# Reshaping a minibinder against a tautomerase domain protein

The target was a 4-oxalocrotonate tautomerase domain-containing protein from Oceanospirillaceae.

Target sequence: MPFIHIKSLPFETAIDIQPVVEAITLDFAKGTDVAAEHVSATWEFFNAGHYAVAGKAPKYQPENSHPILVDLLAPDFHSKAHIEKMLSIVAESVSKRLGVSINNIFVNHRQAATGMVFDQGKVVRW

Starting binder: MESPSERARELLERYAVEAARSGSPEDADRVAERGVREWRELIPDVSDFAVDYIRSFVRSAYRALN

This is the structural model for those sequences.
């Protein structure tokens, strides 16, 4: 970890997601000083019509009304300033790599506590 | 009393600042290795994941400034 999980409705104009998620991991590492080998990014599309805001559930990702939803999981040993930078960097990276307005990106940060992660065959502690 | 999370944040910040102010990549490497050693002393069951993360983060603080 960090883990960056990105969710949106389908795009009307097809976008190749593979180079986008690859670039997001590298943008994040460069901007936050977290080594790239620790950074994961995943992408999921909601089914058309499966994301509603204010009573509207369109088939395709709108430009403004339905933010692209991002979950950011990071270890709890980062300062508030580091987390704020992570939030800004991931939002900027998603905006740049997809060509969407940064105003239509929502990022939610969650912390992983020591002893609350299983990775590489064991419970991880710090 | 300081929580484990508060302690970890304080230690990481201190080493990152020290490495960022060091005079060479070699000095930043020494700061990172000392930080790892001190972290292992304070938290003997610290995982290799966390050690590698911390080492890389502290070393990167020098390169981000220089």

All structures and outcomes here were computed with a structural model, so they are plausible predictions that no experiment has checked.

## Step 1: E2R, V17A, I43V

These swaps left predicted binding about the same, and the starting binder remained the working design. Binder positions 2 and 17 had no lasting contact with the target. At loop position 43, the shorter valine still reached target W126, although binder V46 lost touch with that ring.

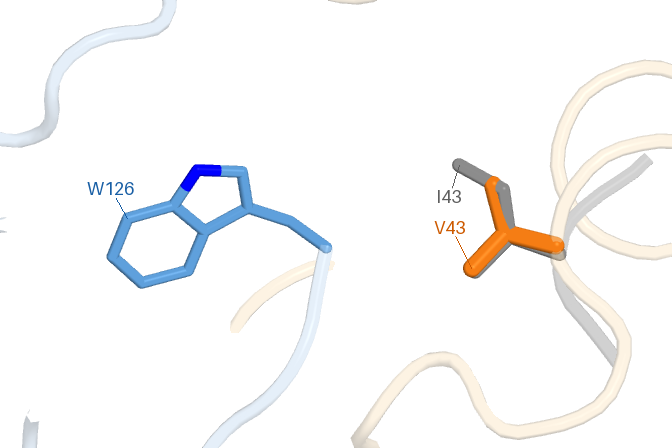
I43V beside target W126, with the old side chain gray, the new one orange and target residues blue. Dashes in these pictures mark polar contacts in a single prediction; some don't hold up in repeat predictions, and the text doesn't count them.

## Step 2: S5F, L12H, F49V, Y53K

This variant was expected to be a weaker binder and was dropped. It could not be placed reliably on the target. Binder F49 had rested against target M1, H38 and V124, and Y53 against a patch including V34, F77 and H78. Trading both rings for a small side chain and a charged one plausibly spoiled that packing, though the first-helix swaps may have contributed.

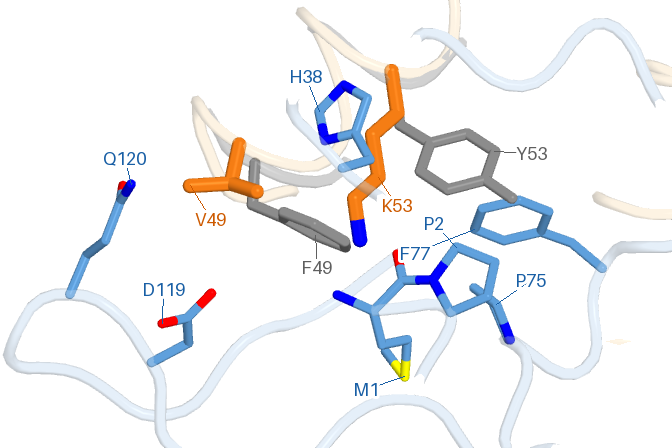
Y53K and F49V laid onto the earlier pose, near target M1, H38 and F77.

## Step 3: A8L, I43L, D48Y, Y53I

A weaker binder was again predicted, with no dependable pose. Isoleucine could not reproduce the hydrogen bond from binder Y53 to target H78, and leucine may have crowded the spot where A8 met target F77. Neither effect was isolated.

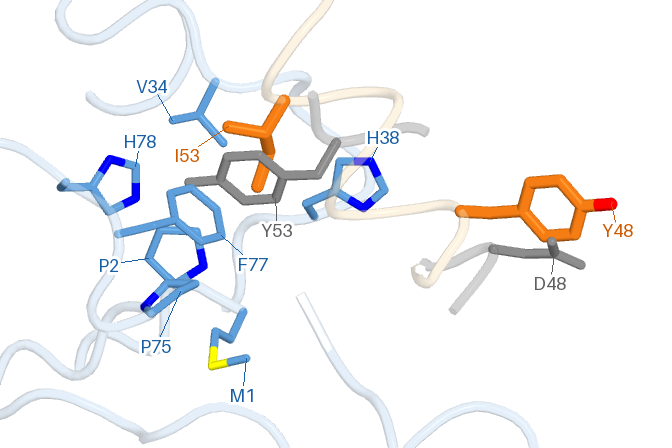
Y53I and D48Y with target V34, H38, F77 and H78.

## Step 4: D45P, F49M, Y53F

Expected binding was essentially unchanged, so the working design stayed. In a shifted pose, binder M49 reached target P75, F77 and W126, while F53 lay against D33, V34, F77, H78 and H82. The new packing may have offset the loss of two polar links, from binder D45 to target R125 and from Y53 to target H78.

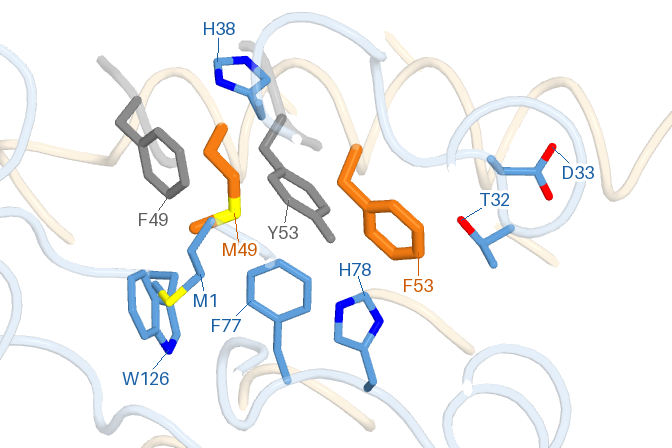
Y53F and F49M among target M1, H38, F77 and H78.

## Step 5: F49I, Y53G

The pair was expected to make a weaker binder, and its placement was uncertain. Glycine removed the side chain that had covered target V34, F77 and H78. It also favors helices poorly, so the binder's third helix may have lost stability along with the two rings.

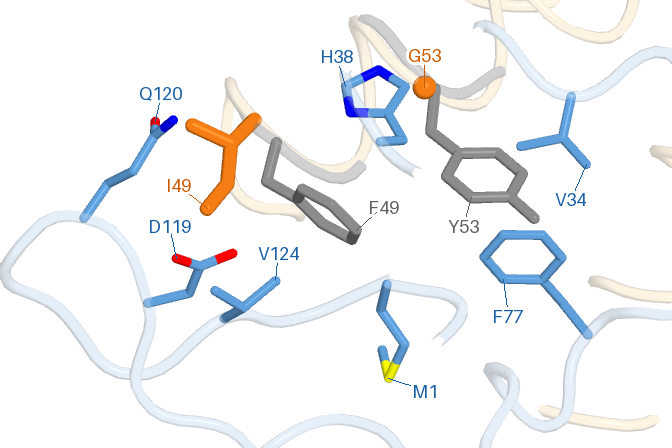
Y53G and F49I near target M1, V34, H38 and F77.

## Step 6: S3T, F49Y, Y53F, F57L

This combination was expected to be a stronger binder and became the working design. The pose shifted, and binder Y49 took over much of the old role of Y53, touching target P2, V34, P75 and F77 and hydrogen-bonding to H78. Binder F53 reached target H82, formerly a partner of F57, while L57 and T3 made no persistent contact. Moving the hydroxyl one helical turn probably suited this partly polar patch, but the four swaps share the credit.

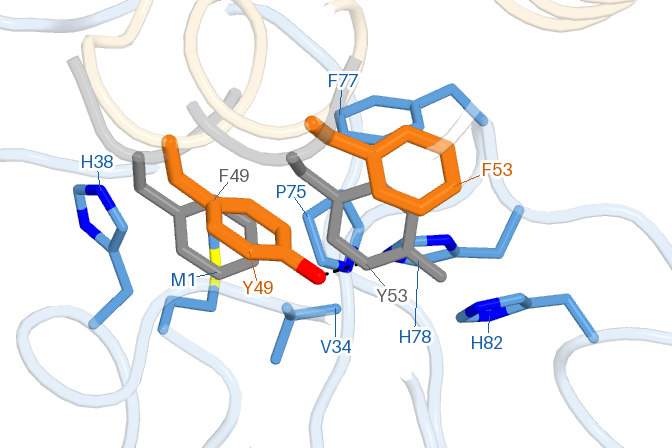
F49Y and Y53F near target H38, F77 and H78, with the old binder laid onto the new pose.

## Step 7: I43V, S47P

These loop swaps gave what was predicted to be a weaker binder. Both residues kept their packing partners as the pose moved, but the backbone hydrogen bonds from binder positions 45 and 47 to target R125 disappeared. Proline, which has no amide hydrogen to donate, was the likelier cause, since I43V had been tolerated in step 1.

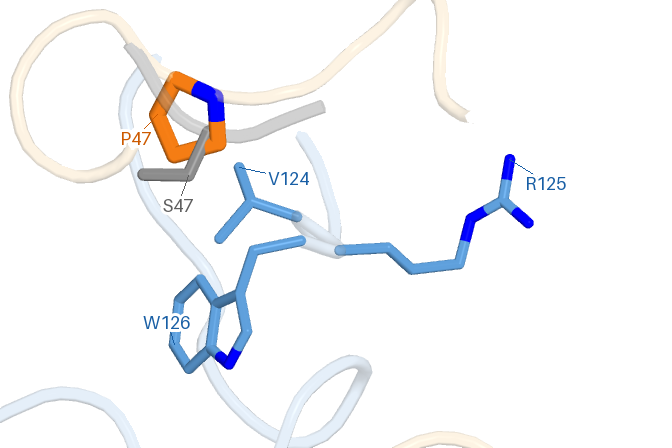
S47P alongside target V124, R125 and W126.

## Step 8: R9V, Y49I, A50V, F53I

Predicted binding held about level, and the swaps were not kept. The binder settled differently, with I49 on target H38 and V124 and I53 on M1, H38 and F77. Both new valines also touched target F77. This nonpolar repacking may have compensated for the missing rings.

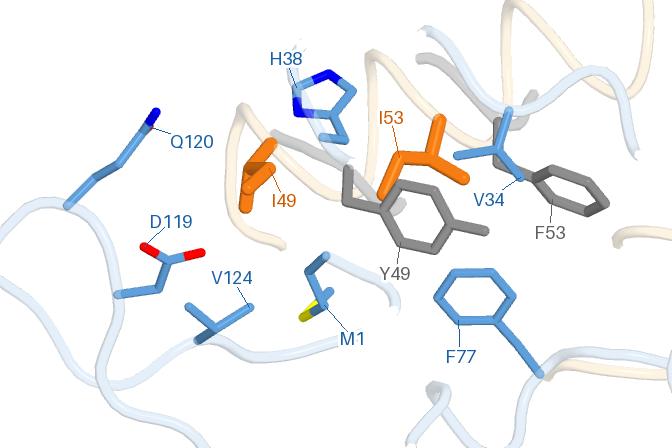
Y49I and F53I with target M1, H38, F77 and V124.

## Step 9: R9M, L12K

The result was expected to be a far weaker binder, and no reliable pose emerged. Binder R9 and L12 had both leaned on target F77, with R9 also hydrogen-bonding to the backbone of D76. Methionine's side chain cannot donate that bond, and lysine brought a charge to a nonpolar contact; either could have mattered.

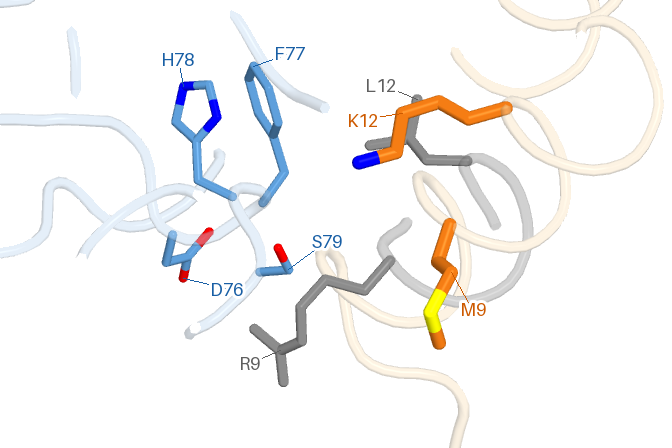
R9M and L12K near target D76, F77 and H78.

## Step 10: R9L, L12G, D52E, F53I

Here too a much weaker binder was predicted, without a trustworthy placement. Three swaps altered side chains that had surrounded target F77, probably undermining that cluster. The fourth lengthened binder D52, a hydrogen-bond partner of target H38, while retaining a negative charge that had sat near target E37.

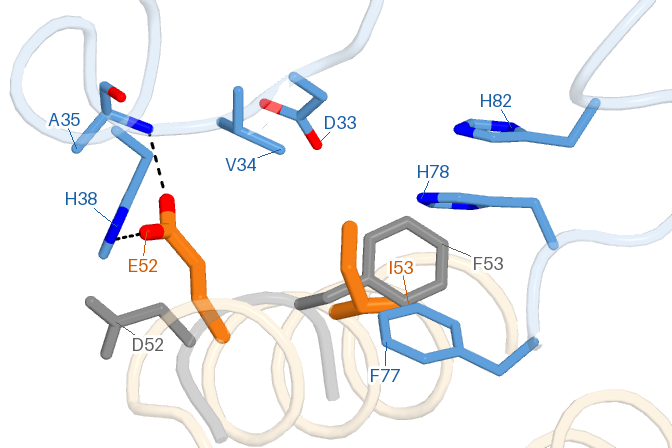
F53I and D52E with target V34, H38, F77 and H78.

## Step 11: I43V, S56N, A64R

Together these swaps were expected to yield a stronger binder, and they were carried forward. Binder N56 kept serine's hydrogen bond to the backbone of target D33 and added packing against that residue. R64 only grazed the same aspartate, though its charge was complementary. Binder V43 retained target R125 and W126, while A8 and W39 gained contact with target F77. Fuller coverage of D33 and F77 may explain the gain.

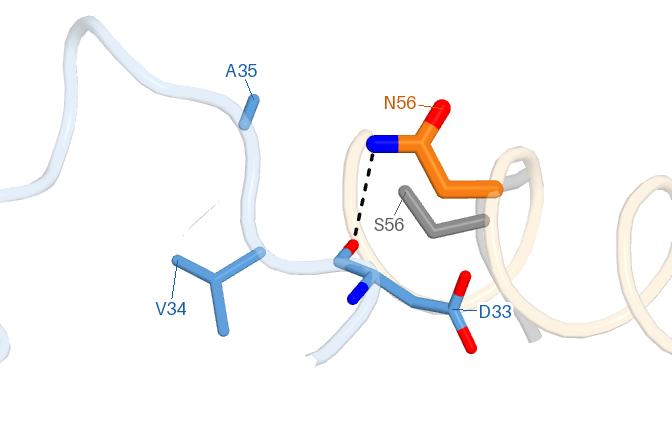
S56N beside target D33, V34 and A35.

## Step 12: F53H, N56S

This pair was expected to be a far weaker binder than the new working design. Binder H53 hydrogen-bonded to the backbone of target D33 and still touched H78, but gave up V34, F77 and H82. Binder position 56 lost its own bond to D33. The smaller, more polar histidine seemed a poor substitute for phenylalanine's broad packing.

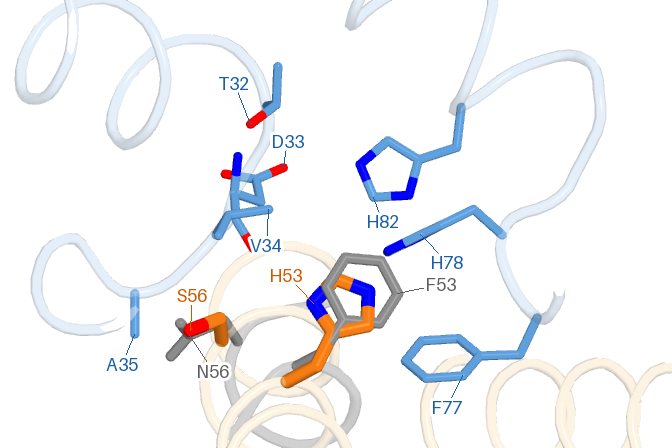
F53H and N56S near target D33, V34, H78 and H82.

## Step 13: E2L, P4L, F53H

A much weaker binder was predicted, this time with no settled pose. Histidine at binder position 53 was again suspect. However, P4L also replaced a proline that had touched target T114, so the ring change could not take all the blame.

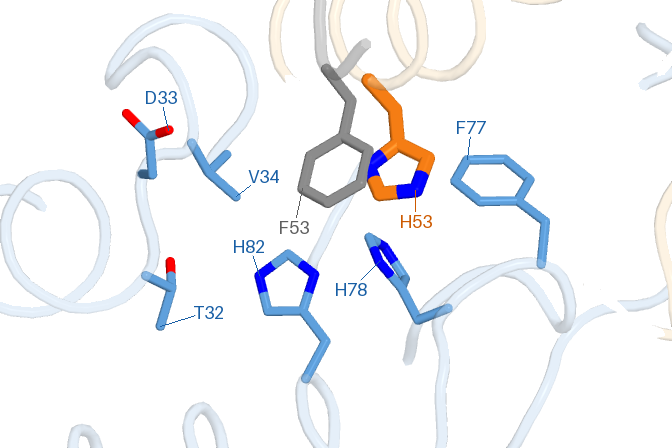
F53H among target D33, V34, F77 and H78.

## Step 14: P4L, Y49F, N56D

These swaps were expected to produce a far weaker binder, whose position was unresolved. Y49F removed the hydroxyl suited to bonding with target H78, and N56D put a negative charge where the binder had met target D33. Both were plausible costs, as was the repeated loss of binder P4.

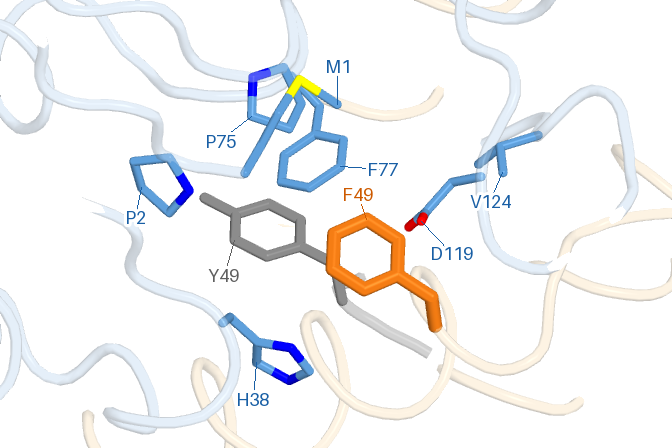
Y49F with target M1, H38, F77 and D119.

## Step 15: S47Q, F53Q, S60N

The prediction was a much weaker binder that could not be positioned with confidence. Flexible, polar glutamine probably could not replace the flat face of binder F53 against target V34 and F77. The other swaps may have disturbed hydrogen bonds from binder S47 to target R125 and from S60 to target D33.

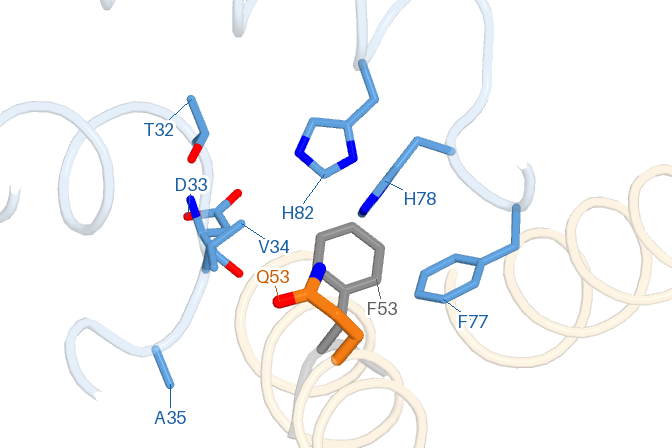
F53Q near target V34, F77, H78 and H82.

## Step 16: P4V, S5D, D48N, F53Y

This variant was also expected to be a far weaker binder, with no credible pose. S5D introduced an acid where the binder had touched target D76, inviting repulsion. Tyrosine had been accommodated at position 53 in the starting binder, so any penalty from it presumably depended on the newer surroundings.

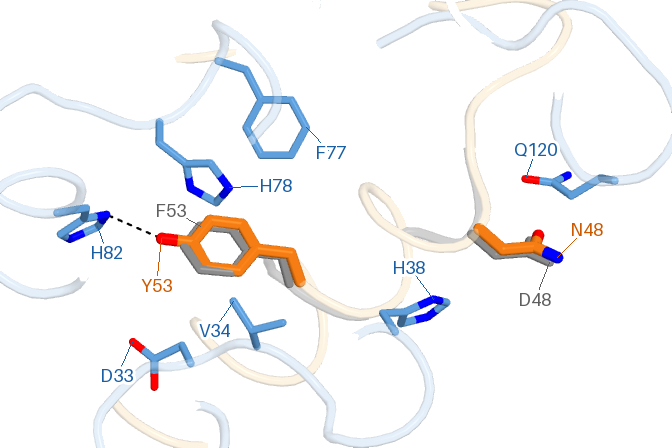
F53Y and D48N with target H38, F77, H78 and Q120.

## Step 17: A8L, R9P, D48A, A50I

A far weaker binder was expected from this set, and its pose was uncertain. Proline probably distorted the first helix while removing the arginine contacts with target D76 through S79. Binder A8 and A50 had both sat against target F77, where larger side chains may have been hard to fit together.

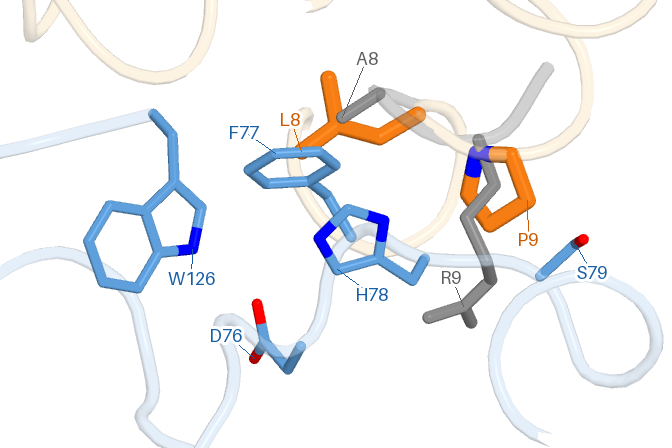
R9P and A8L beside target D76, F77, H78 and S79.

## Step 18: V17A, S47A

With both alanines, the design was expected to be a stronger binder and became the working design. Their own contacts did not explain why: A17 had no regular target partner, and A47 simply kept the backbone bond to target R125. Nearby, binder D48 gained packing on target H38 and a hydrogen bond to Q120. Binder Y49 bonded to target D119 while leaving P2, V34 and P75, so the benefit may have been indirect.

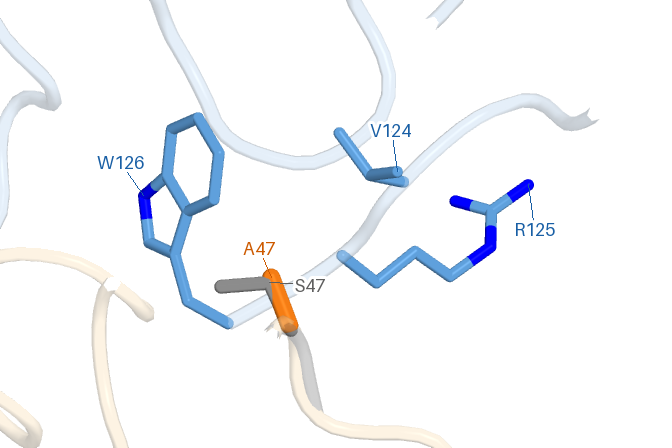
S47A alongside target V124, R125 and W126.

## Step 19: Y49T, F53I

Replacing both rings was predicted to give a much weaker binder, and the swaps were discarded. Binder T49 touched only target H38, losing M1, W126 and the bond to D119, while I53 no longer reached D33, H78 or H82. Step 8 had tolerated I53, perhaps because different accompanying swaps allowed repacking.

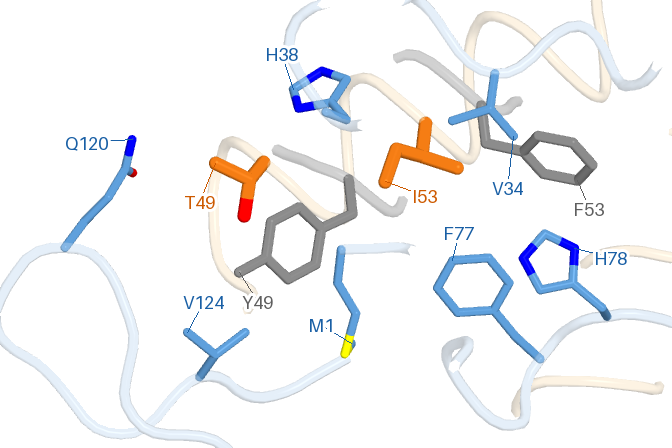
F53I and Y49T among target M1, V34, H38 and F77.

## The final design and what the target wants

The best design came from step 18 and was expected to be a far stronger binder than the start. It carried S3T, V17A, I43V, S47A, F49Y, Y53F, S56N, F57L and A64R.

Final sequence: METPSERARELLERYAAEAARSGSPEDADRVAERGVREWRELVPDVADYAVDFIRNLVRSAYRRLN

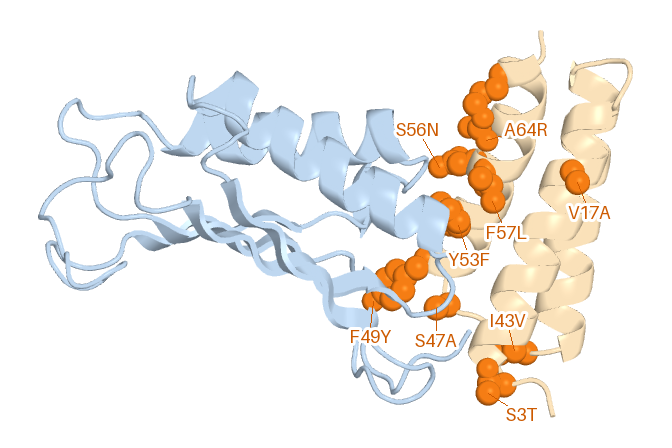
The final complex, with the target pale blue, the binder pale orange and side chains that differ from the start as orange spheres.

The predictions favored two aromatic residues on the binder's third helix: tyrosine at 49, packing against target M1, H38 and W126 and bonding to D119, and phenylalanine at 53, covering target V34, F77, H78 and H82. Target F77 was further enclosed by small binder residues at 8 and 50, nonpolar L12 and W39, and R9, which also bonded to the target backbone.

At the edges, they favored small nonpolar residues at binder positions 43 and 46 against target W126, and a free backbone amide at 47 for target R125. Binder D48 and D52 supplied hydrogen bonds to target Q120 and H38. Polar or positive side chains suited target D33, with binder N56 and S60 forming hydrogen bonds and R64 a salt bridge in the final model.

The predictions generally disfavored sets with proline at binder position 9 or 47, polar residues or glycine at 12 or 53, or new acids facing target D33 or D76. Losing both central rings was tolerated only alongside wider repacking. Every step combined swaps, so these preferences for individual positions remain inferences.